The target is the signal transduction histidine-protein kinase BarA from Legionella, possibly a single domain of it.

Target sequence: MSTAKKNILILIVEDNTIAARTAKFIFEMLGCQVEIIENGDNAVDMAKINHYDAICMDIGLPTISGIQACSMIREYEAKNNLHSVPIIAVTGNCSPHEIEEYIAVGMQEVIAKPLTKEKAEHLLSFCRE

Starting binder sequence: SFGEEAKALADLTKLIVELIEEMQRNGIHRYSKSTRQTLELLLQMVLDMIEEMERRELTEEEKRILAQFKGQHETLREFLAQ

In silico complex, binder last:
Amino acid sequence: MSTAKKNILILIVEDNTIAARTAKFIFEMLGCQVEIIENGDNAVDMAKINHYDAICMDIGLPTISGIQACSMIREYEAKNNLHSVPIIAVTGNCSPHEIEEYIAVGMQEVIAKPLTKEKAEHLLSFCRE
Amino acid sequence: SFGEEAKALADLTKLIVELIEEMQRNGIHRYSKSTRQTLELLLQMVLDMIEEMERRELTEEEKRILAQFKGQHETLREFLAQ
């Protein structure tokens, strides 16, 4: 009932148009509002301006990596005494070492591509209170 | 309800058509295996939705509507198989 009055707002950081539009469709089908940003610099700027319930971050972004973007967001949050937004890494391949690196920089979890409906539902579990 | 599910199915099919048209404009051979896997995911979602809707008792009109989606799905899947 109360969840119908509050829409979950997801930021998708993804430079691949097909992947971004697919993720947007899936989250919208699950009832979320979605914004798409194609590069890490703009994603950091958007995270500072807007309150997102979660950020779905592609690691292989062209200008700065998703890792760098996450680190910058975490630094901003710490400096301003803000709660850490859930940042979920989305990647095509991921070794255990890479997963450790992503978690160490402050990512909530790592999800392998493709982003399925089931994986998106799992991501939303981090957003609900 | 059947109407809400049919709308979601139509929206998903429209997305798939739009993505395929983009691939055709840019040259389908230029897209990675990962991109093709993403489209295969979307096509599987269409099939799963149709199968779930078919488990219910349907009117003849509802059956006709699903048959149209199944036809579109087959066409789109054949495109990706080339």

All structures and binding changes described here are computational predictions, not experimental observations.

## Mutant 1: T38N

T38, on the binder's second helix, packs against target I18 and T22. Relative to the starting design, T38N is predicted to make a far better binder. N38 keeps T22 and trades I18 for target A19, perhaps because its longer side chain fits this part of the target helix better. Elsewhere, binder E22 gains a salt bridge to target R21, and binder Y31 leaves I18. This mutant becomes the current lead.

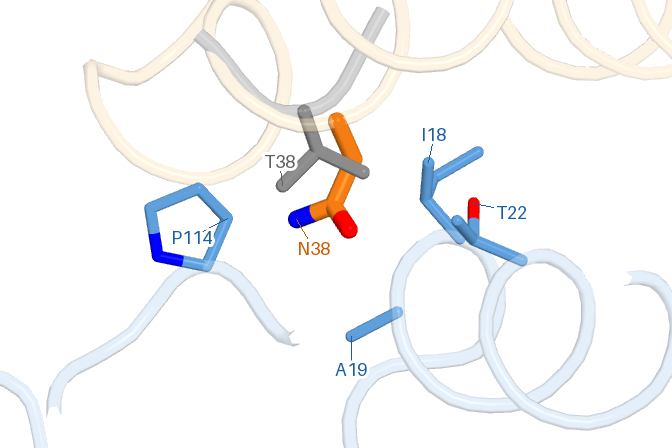
T38N near target I18, A19, T22 and P114, with the old side chain gray, the new one orange and target residues blue. These views use one predicted model apiece and draw its polar contacts as dashes; only those that persist from model to model count as bonds in the text.

## Mutant 2: E18T, E22G, T35E

E18 and E22, on the binder's first helix, form salt bridges with target R21, while T35 on the second helix packs against target I18. In this mutant, the modelled interaction is weaker than in the current lead. T18 only grazes R21 and G22 makes no lasting contact, although E35 keeps I18 and hydrogen-bonds to target N16. The lost charge pairing is a plausible cause, but the substitutions cannot be separated.

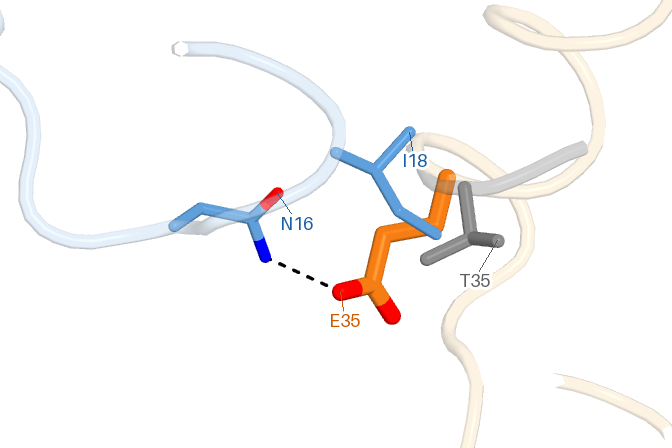
T35E with target N16 and I18.

## Mutant 3: L19M, M23F

Binder L19 lies against target I18 and R21, and M23, a turn further along, has no stable contact in the current lead. Given these substitutions, predicted binding drops sharply. M19 retains both of leucine's partners and F23 reaches I18, so the contacts do not explain the loss.

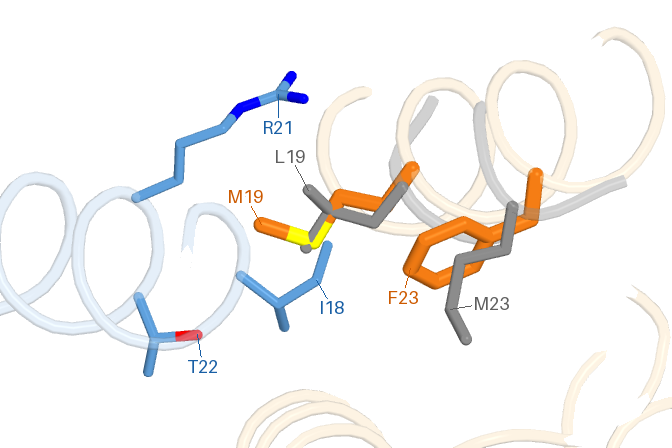
L19M and M23F with target I18, R21 and T22.

## Mutant 4: L41Y

L41, on the binder's second helix, rests on T116 in a target loop. The computed interaction is essentially undisturbed by L41Y. The tyrosine keeps T116 and adds a hydrogen bond to the backbone of target K117, while binder T35 bonds to target N16. These gains may be offset by the loss of binder E22's salt bridge and of N38's contact with target A19. The substitution is not carried forward.

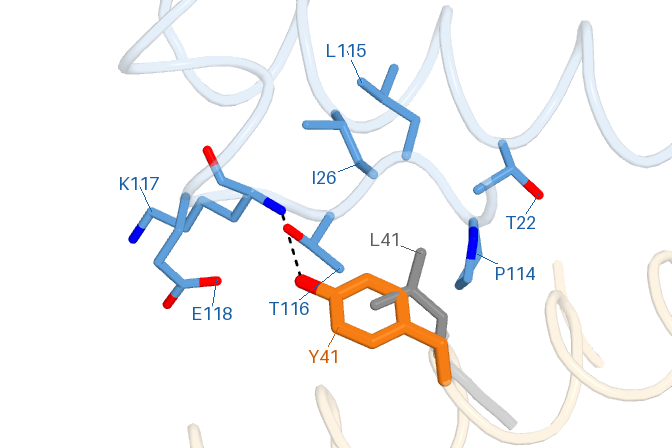
L41Y beside the target stretch from P114 to E118, with T22 and I26.

## Mutant 5: L12M

L12, on the binder's first helix, packs against the ring of target F25. With L12M in place, predicted binding falls. M12 still touches F25 and also reaches target M29, so no lost contact accounts for the result. The branched, less flexible leucine may simply fit the ring better.

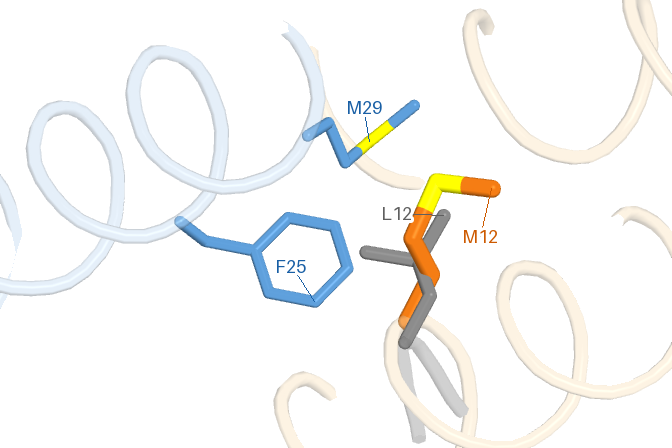
L12M with target F25 and M29.

## Mutant 6: E22H, T35V, L41M

In the current lead, binder E22 pairs with target R21, T35 touches target I18, and L41 touches target T116. These substitutions are predicted to make a much poorer binder. H22 gives up the salt bridge and only brushes target T17. V35 stays on I18, M41 adds target L115, and binder N38 loses target A19. Removing a charge at 22 and a hydroxyl at 35 may both cost something, but neither change is isolated.

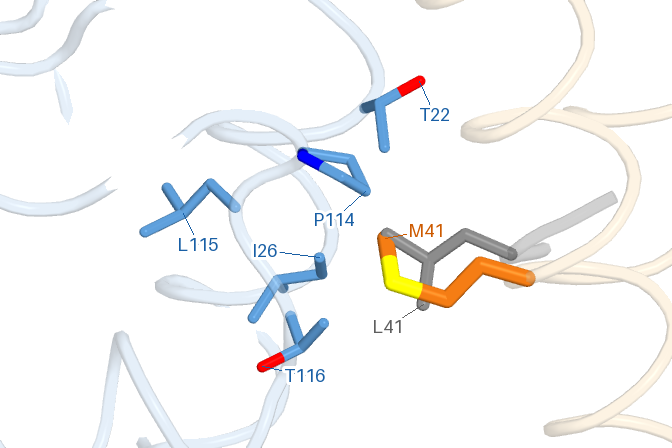
L41M with target T22, I26, P114, L115 and T116.

## Mutant 7: E22Y, L42W

This mutant replaces binder E22, a partner of target R21, and L42, which sits on target T22. Its computed interaction is far weaker than that of the current lead. No reliable bound arrangement emerges, so new contacts cannot be assigned. Tryptophan may be too large for the space against T22, though the loss of the glutamate could also contribute.

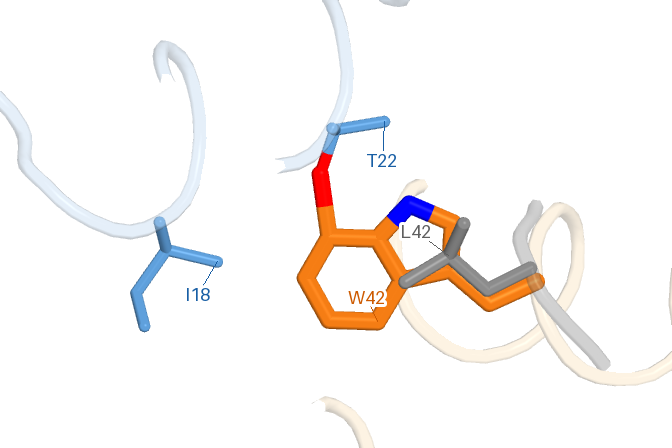
L42W with target I18 and T22.

## Mutant 8: D11Q, L19F, L41I

Binder D11 touches target F25, L19 lies against target I18 and R21, and L41 meets target T116. Given the three substitutions, predicted binding drops steeply, and the binder's placement becomes uncertain. An aromatic ring at 19 could crowd the target helix, but the other changes may equally be responsible.

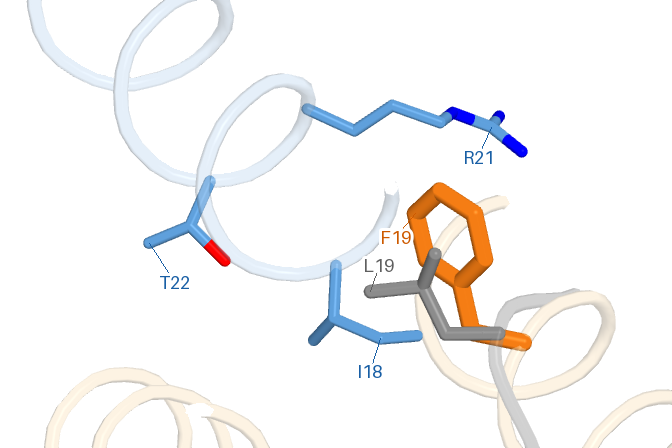
L19F with target I18, R21 and T22, the mutant overlaid on the earlier design's pose.

## Mutant 9: L12K, E22D, L41I

The binder residues replaced here contact target F25, R21 and T116, respectively. The modelled interaction is severely undermined, and no dependable complex is obtained. Lysine puts a charge where leucine covered F25, aspartate shortens the reach toward R21, and isoleucine branches closer to the backbone. Any of these could disturb the fit.

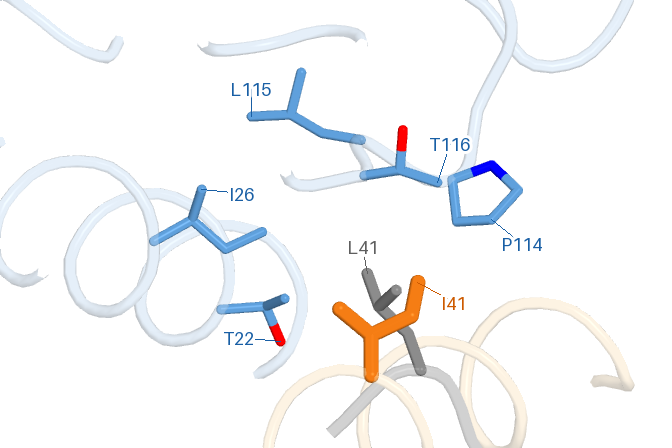
L41I with target T22, I26, P114, L115 and T116.

## Mutant 10: M49W

M49, on the binder's second helix, has no persistent contact with the target. With M49W in place, predicted binding falls sharply, and the binder has no well-defined position on the target. The bulky indole may clash with the target or disrupt packing between the binder's own helices. A position without target contacts is evidently not always free to change.

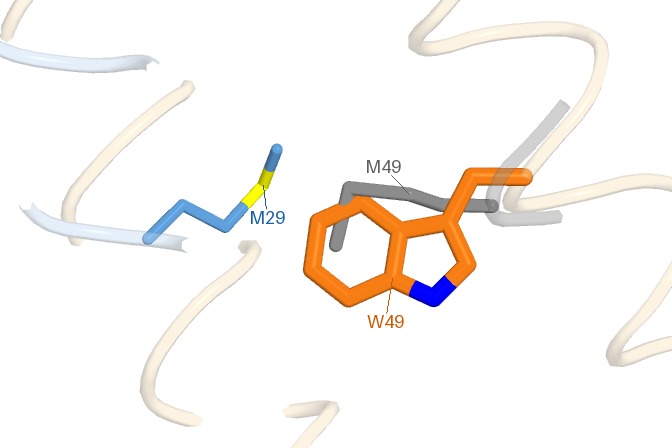
M49W with target M29, the mutant overlaid on the earlier design's pose.

## Mutant 11: E18K, L19A

Binder E18 forms a salt bridge with target R21, and L19 packs against both R21 and target I18. Relative to the current lead, the pair of substitutions is predicted to make a far poorer binder, with no trustworthy docked structure. Lysine would repel the arginine and alanine would remove most of the nonpolar packing, so both probably contribute.

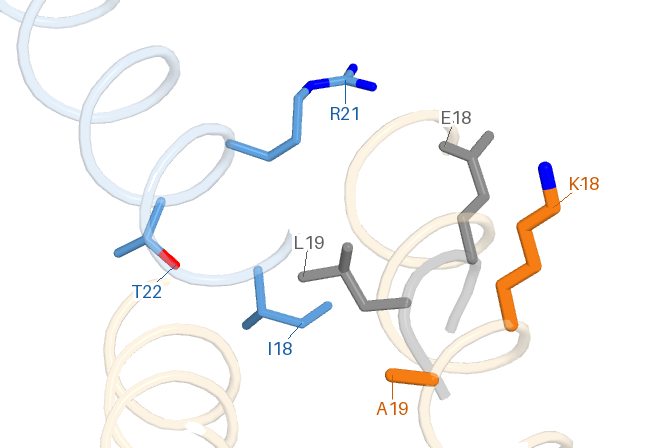
E18K and L19A with target I18, R21 and T22.

## Mutant 12: T35L

Binder T35 packs against target I18, close to the polar loop residue N16. In the T35L mutant, the computed interaction is far weaker than in the current lead, and the binding mode is unresolved. Leucine is larger than threonine and its side chain cannot hydrogen-bond, which may suit this partly polar site badly. The result for the mutant containing V35 is consistent with a need for polarity.

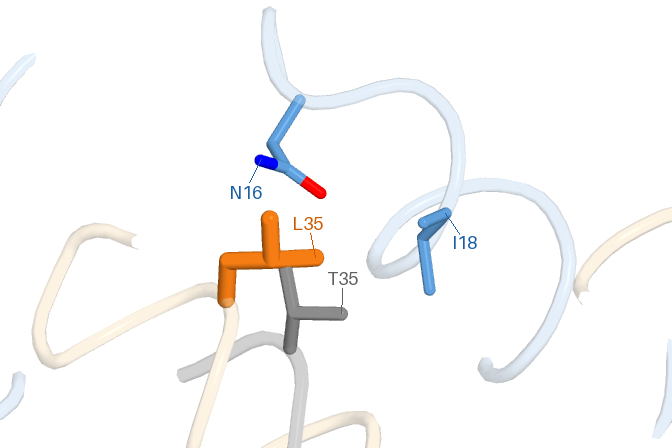
T35L with target N16 and I18.

## Mutant 13: L19I, N38I

Binder L19 contacts target I18 and R21, and binder N38 contacts target A19 and T22. Given the two isoleucines, predicted binding stays about level. I19 keeps I18 but loses R21, while I38 holds A19 and T22 and adds I18. A loss and a gain may cancel, and the result suggests that position 38 does not strictly need an amide. Neither substitution is retained.

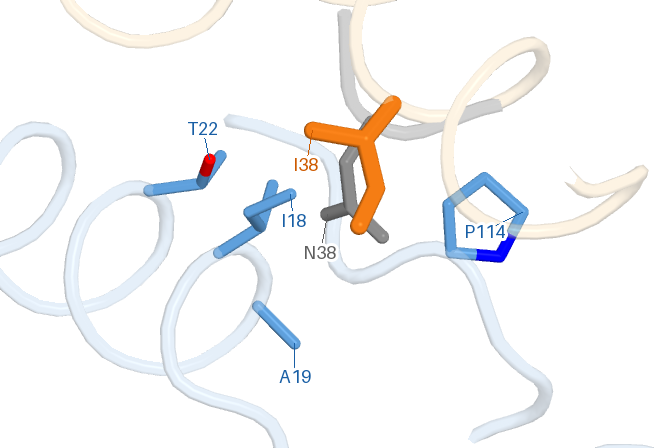
N38I with target I18, A19, T22 and P114.

## Mutant 14: S34E, E52D

S34 and E52 both lie on the binder's second helix, and neither touches the target consistently. With these substitutions, the modelled interaction is reinforced. E34 forms a salt bridge with target K113 and packs against N16 and A19, despite the like charge of target E14 nearby. Binder T35 also gains a hydrogen bond to N16. D52 makes no stable contact, so the new charge pair is the likelier cause, although it is not tested alone. This mutant becomes the current lead.

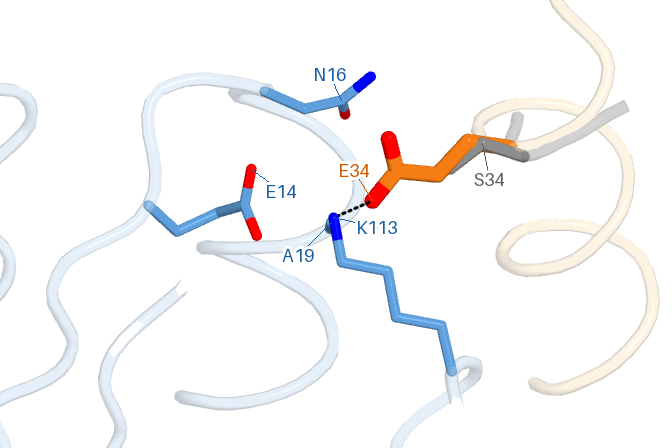
S34E with target E14, N16, A19 and K113.

## Mutant 15: A8I, T13V, T35N

On the binder's first helix, A8 only skims target F25 and T13 has no regular target contact. On the second, T35 hydrogen-bonds to target N16 and packs against I18. With all three substitutions in place, predicted binding rises. I8 covers target F25 and M29, N35 preserves both of threonine's interactions, and V13 stays off the interface. Binder L15 gains contact with target R21, while binder E22 loses its salt bridge. Fuller burial of the F25 and M29 patch is a reasonable explanation, though credit cannot be assigned to one change. The three are carried forward in the new current lead.

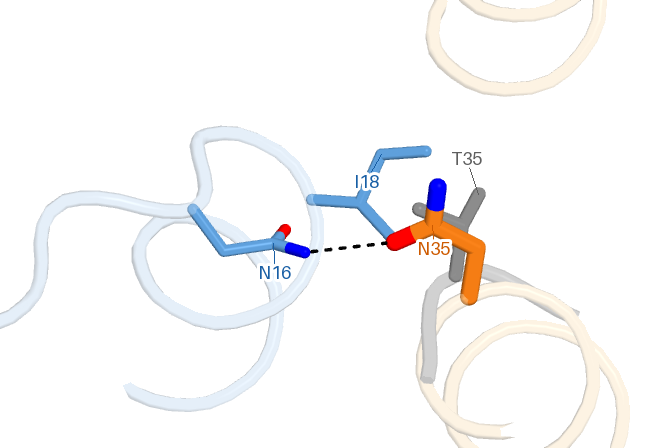
T35N with target N16 and I18.

## Mutant 16: E34L, N38V, L41N

Binder E34 pairs with target K113, N38 packs against target A19 and T22, and L41 rests on target T116. These substitutions are predicted to make a poorer binder than the current lead. L34 touches K113 but cannot form the salt bridge, and V38, like the original threonine, contacts I18 and T22 without reaching A19. N41 keeps T116 and hydrogen-bonds to the backbone of target L115. That bond and a restored salt bridge from binder E22 apparently fail to make up for the losses.

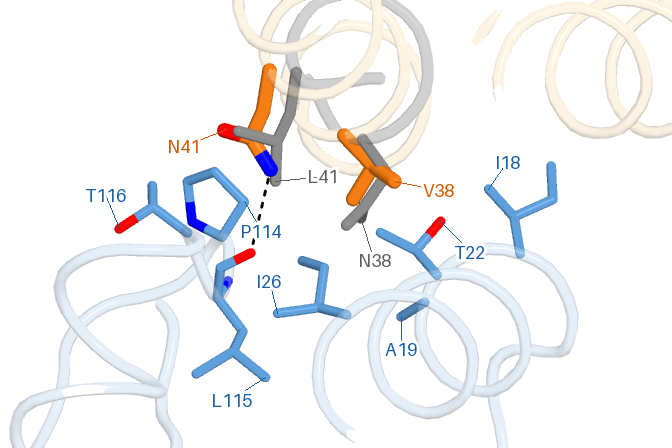
L41N and N38V with target I18, A19, T22 and the loop from P114 to T116.

## Mutant 17: E22Q

In the current lead, binder E22 makes only glancing contact with target T17 and R21. In the E22Q mutant, the computed interaction is about as strong as before. Q22 packs against T17, and removing the charge probably costs little because the salt bridge is already absent. The lead keeps its glutamate.

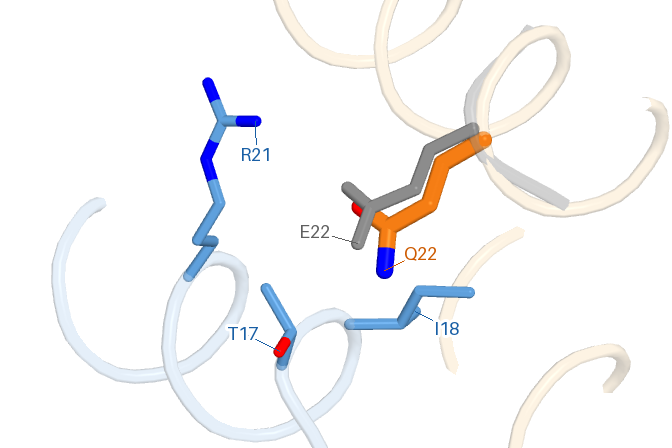
E22Q with target T17, I18 and R21.

## Mutant 18: L15K, E22A, L41F

Binder L15 spans target R21 and F25, E22 lightly touches target T17 and R21, and L41 packs against target T116. Given these substitutions, predicted binding drops greatly, leaving no credible bound structure. Since glutamine is tolerated at 22 and tyrosine at 41, suspicion falls mainly on K15, which would bring a positive charge beside R21 and disrupt the nonpolar cover over F25.

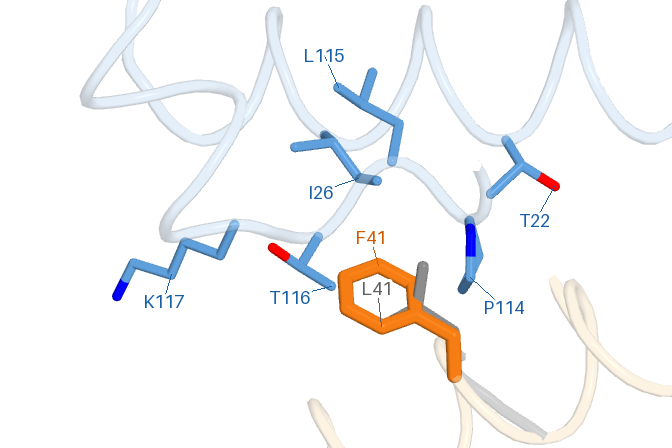
L41F with target T22, I26 and the stretch from P114 to K117.

## Mutant 19: L12S, L15E

Binder L12 and L15 both pack against target F25, and L15 also touches R21. The modelled interaction is strongly undermined by these substitutions. E15 forms a salt bridge with R21 but leaves F25, and S12 still touches the ring with a much smaller side chain. Although binder L42 now reaches F25, the likely lesson is that a new charge pair does not repay the loss of leucine packing here.

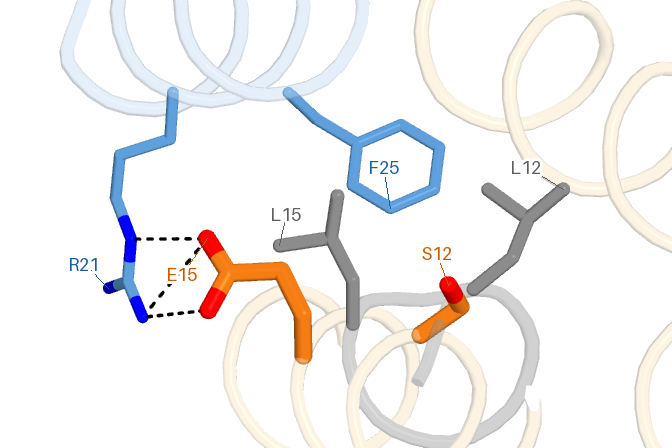
L12S and L15E with target R21 and F25.

## Final design

The best design is mutant 15, which carries A8I, T13V, S34E, T35N, T38N and E52D. It is predicted to bind far better than the starting design, and its interface is modelled with confidence.

Final binder sequence: SFGEEAKILADLVKLIVELIEEMQRNGIHRYSKENRQNLELLLQMVLDMIEDMERRELTEEEKRILAQFKGQHETLREFLAQ

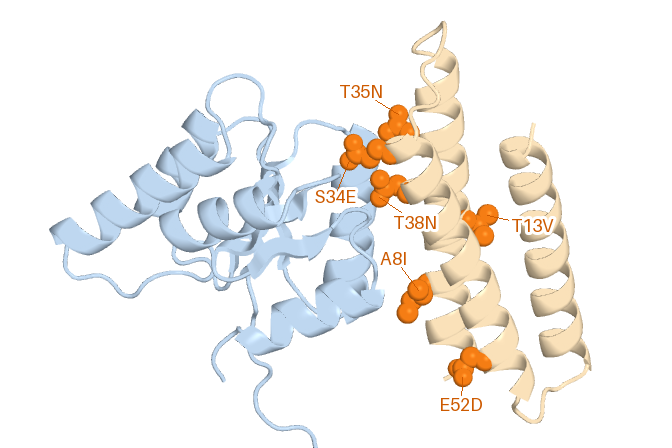
The final complex, with the target pale blue, the binder pale orange and side chains that differ from the start shown as orange spheres.

## What the predictions favor

The predictions favor nonpolar cover along the target helix that carries I18, T22, F25, I26 and M29. Binder I8, L12, L15 and M45 surround F25, with D11 alongside, while L19 and M23 cover I18 and L42 sits on T22. Medium-sized hydrophobic side chains suit these sites. Even methionine is disfavored at 12, and every mutant with a polar or charged residue at 12 or 15 fares much worse.

Acidic side chains are favored at binder position 18, opposite target R21, and at 34, opposite target K113, although neither is tested alone. The charge at 22 is dispensable in the final design. Position 35 appears to need a small, neutral, polar residue, such as threonine or asparagine, that can bond to target N16 while touching I18. At 38, asparagine gives the largest predicted gain, and isoleucine, which also reaches target A19 and T22, is tolerated alongside L19I. Position 41 accepts leucine or tyrosine against target T116.

The clearest substitutions to avoid are leucine at 35 and tryptophan at 49, each of which alone causes a large predicted loss. Aromatic residues at 19, 23 or 42, alanine at 19, and lysine near target R21 also look unfavorable, though that evidence comes only from combined substitutions.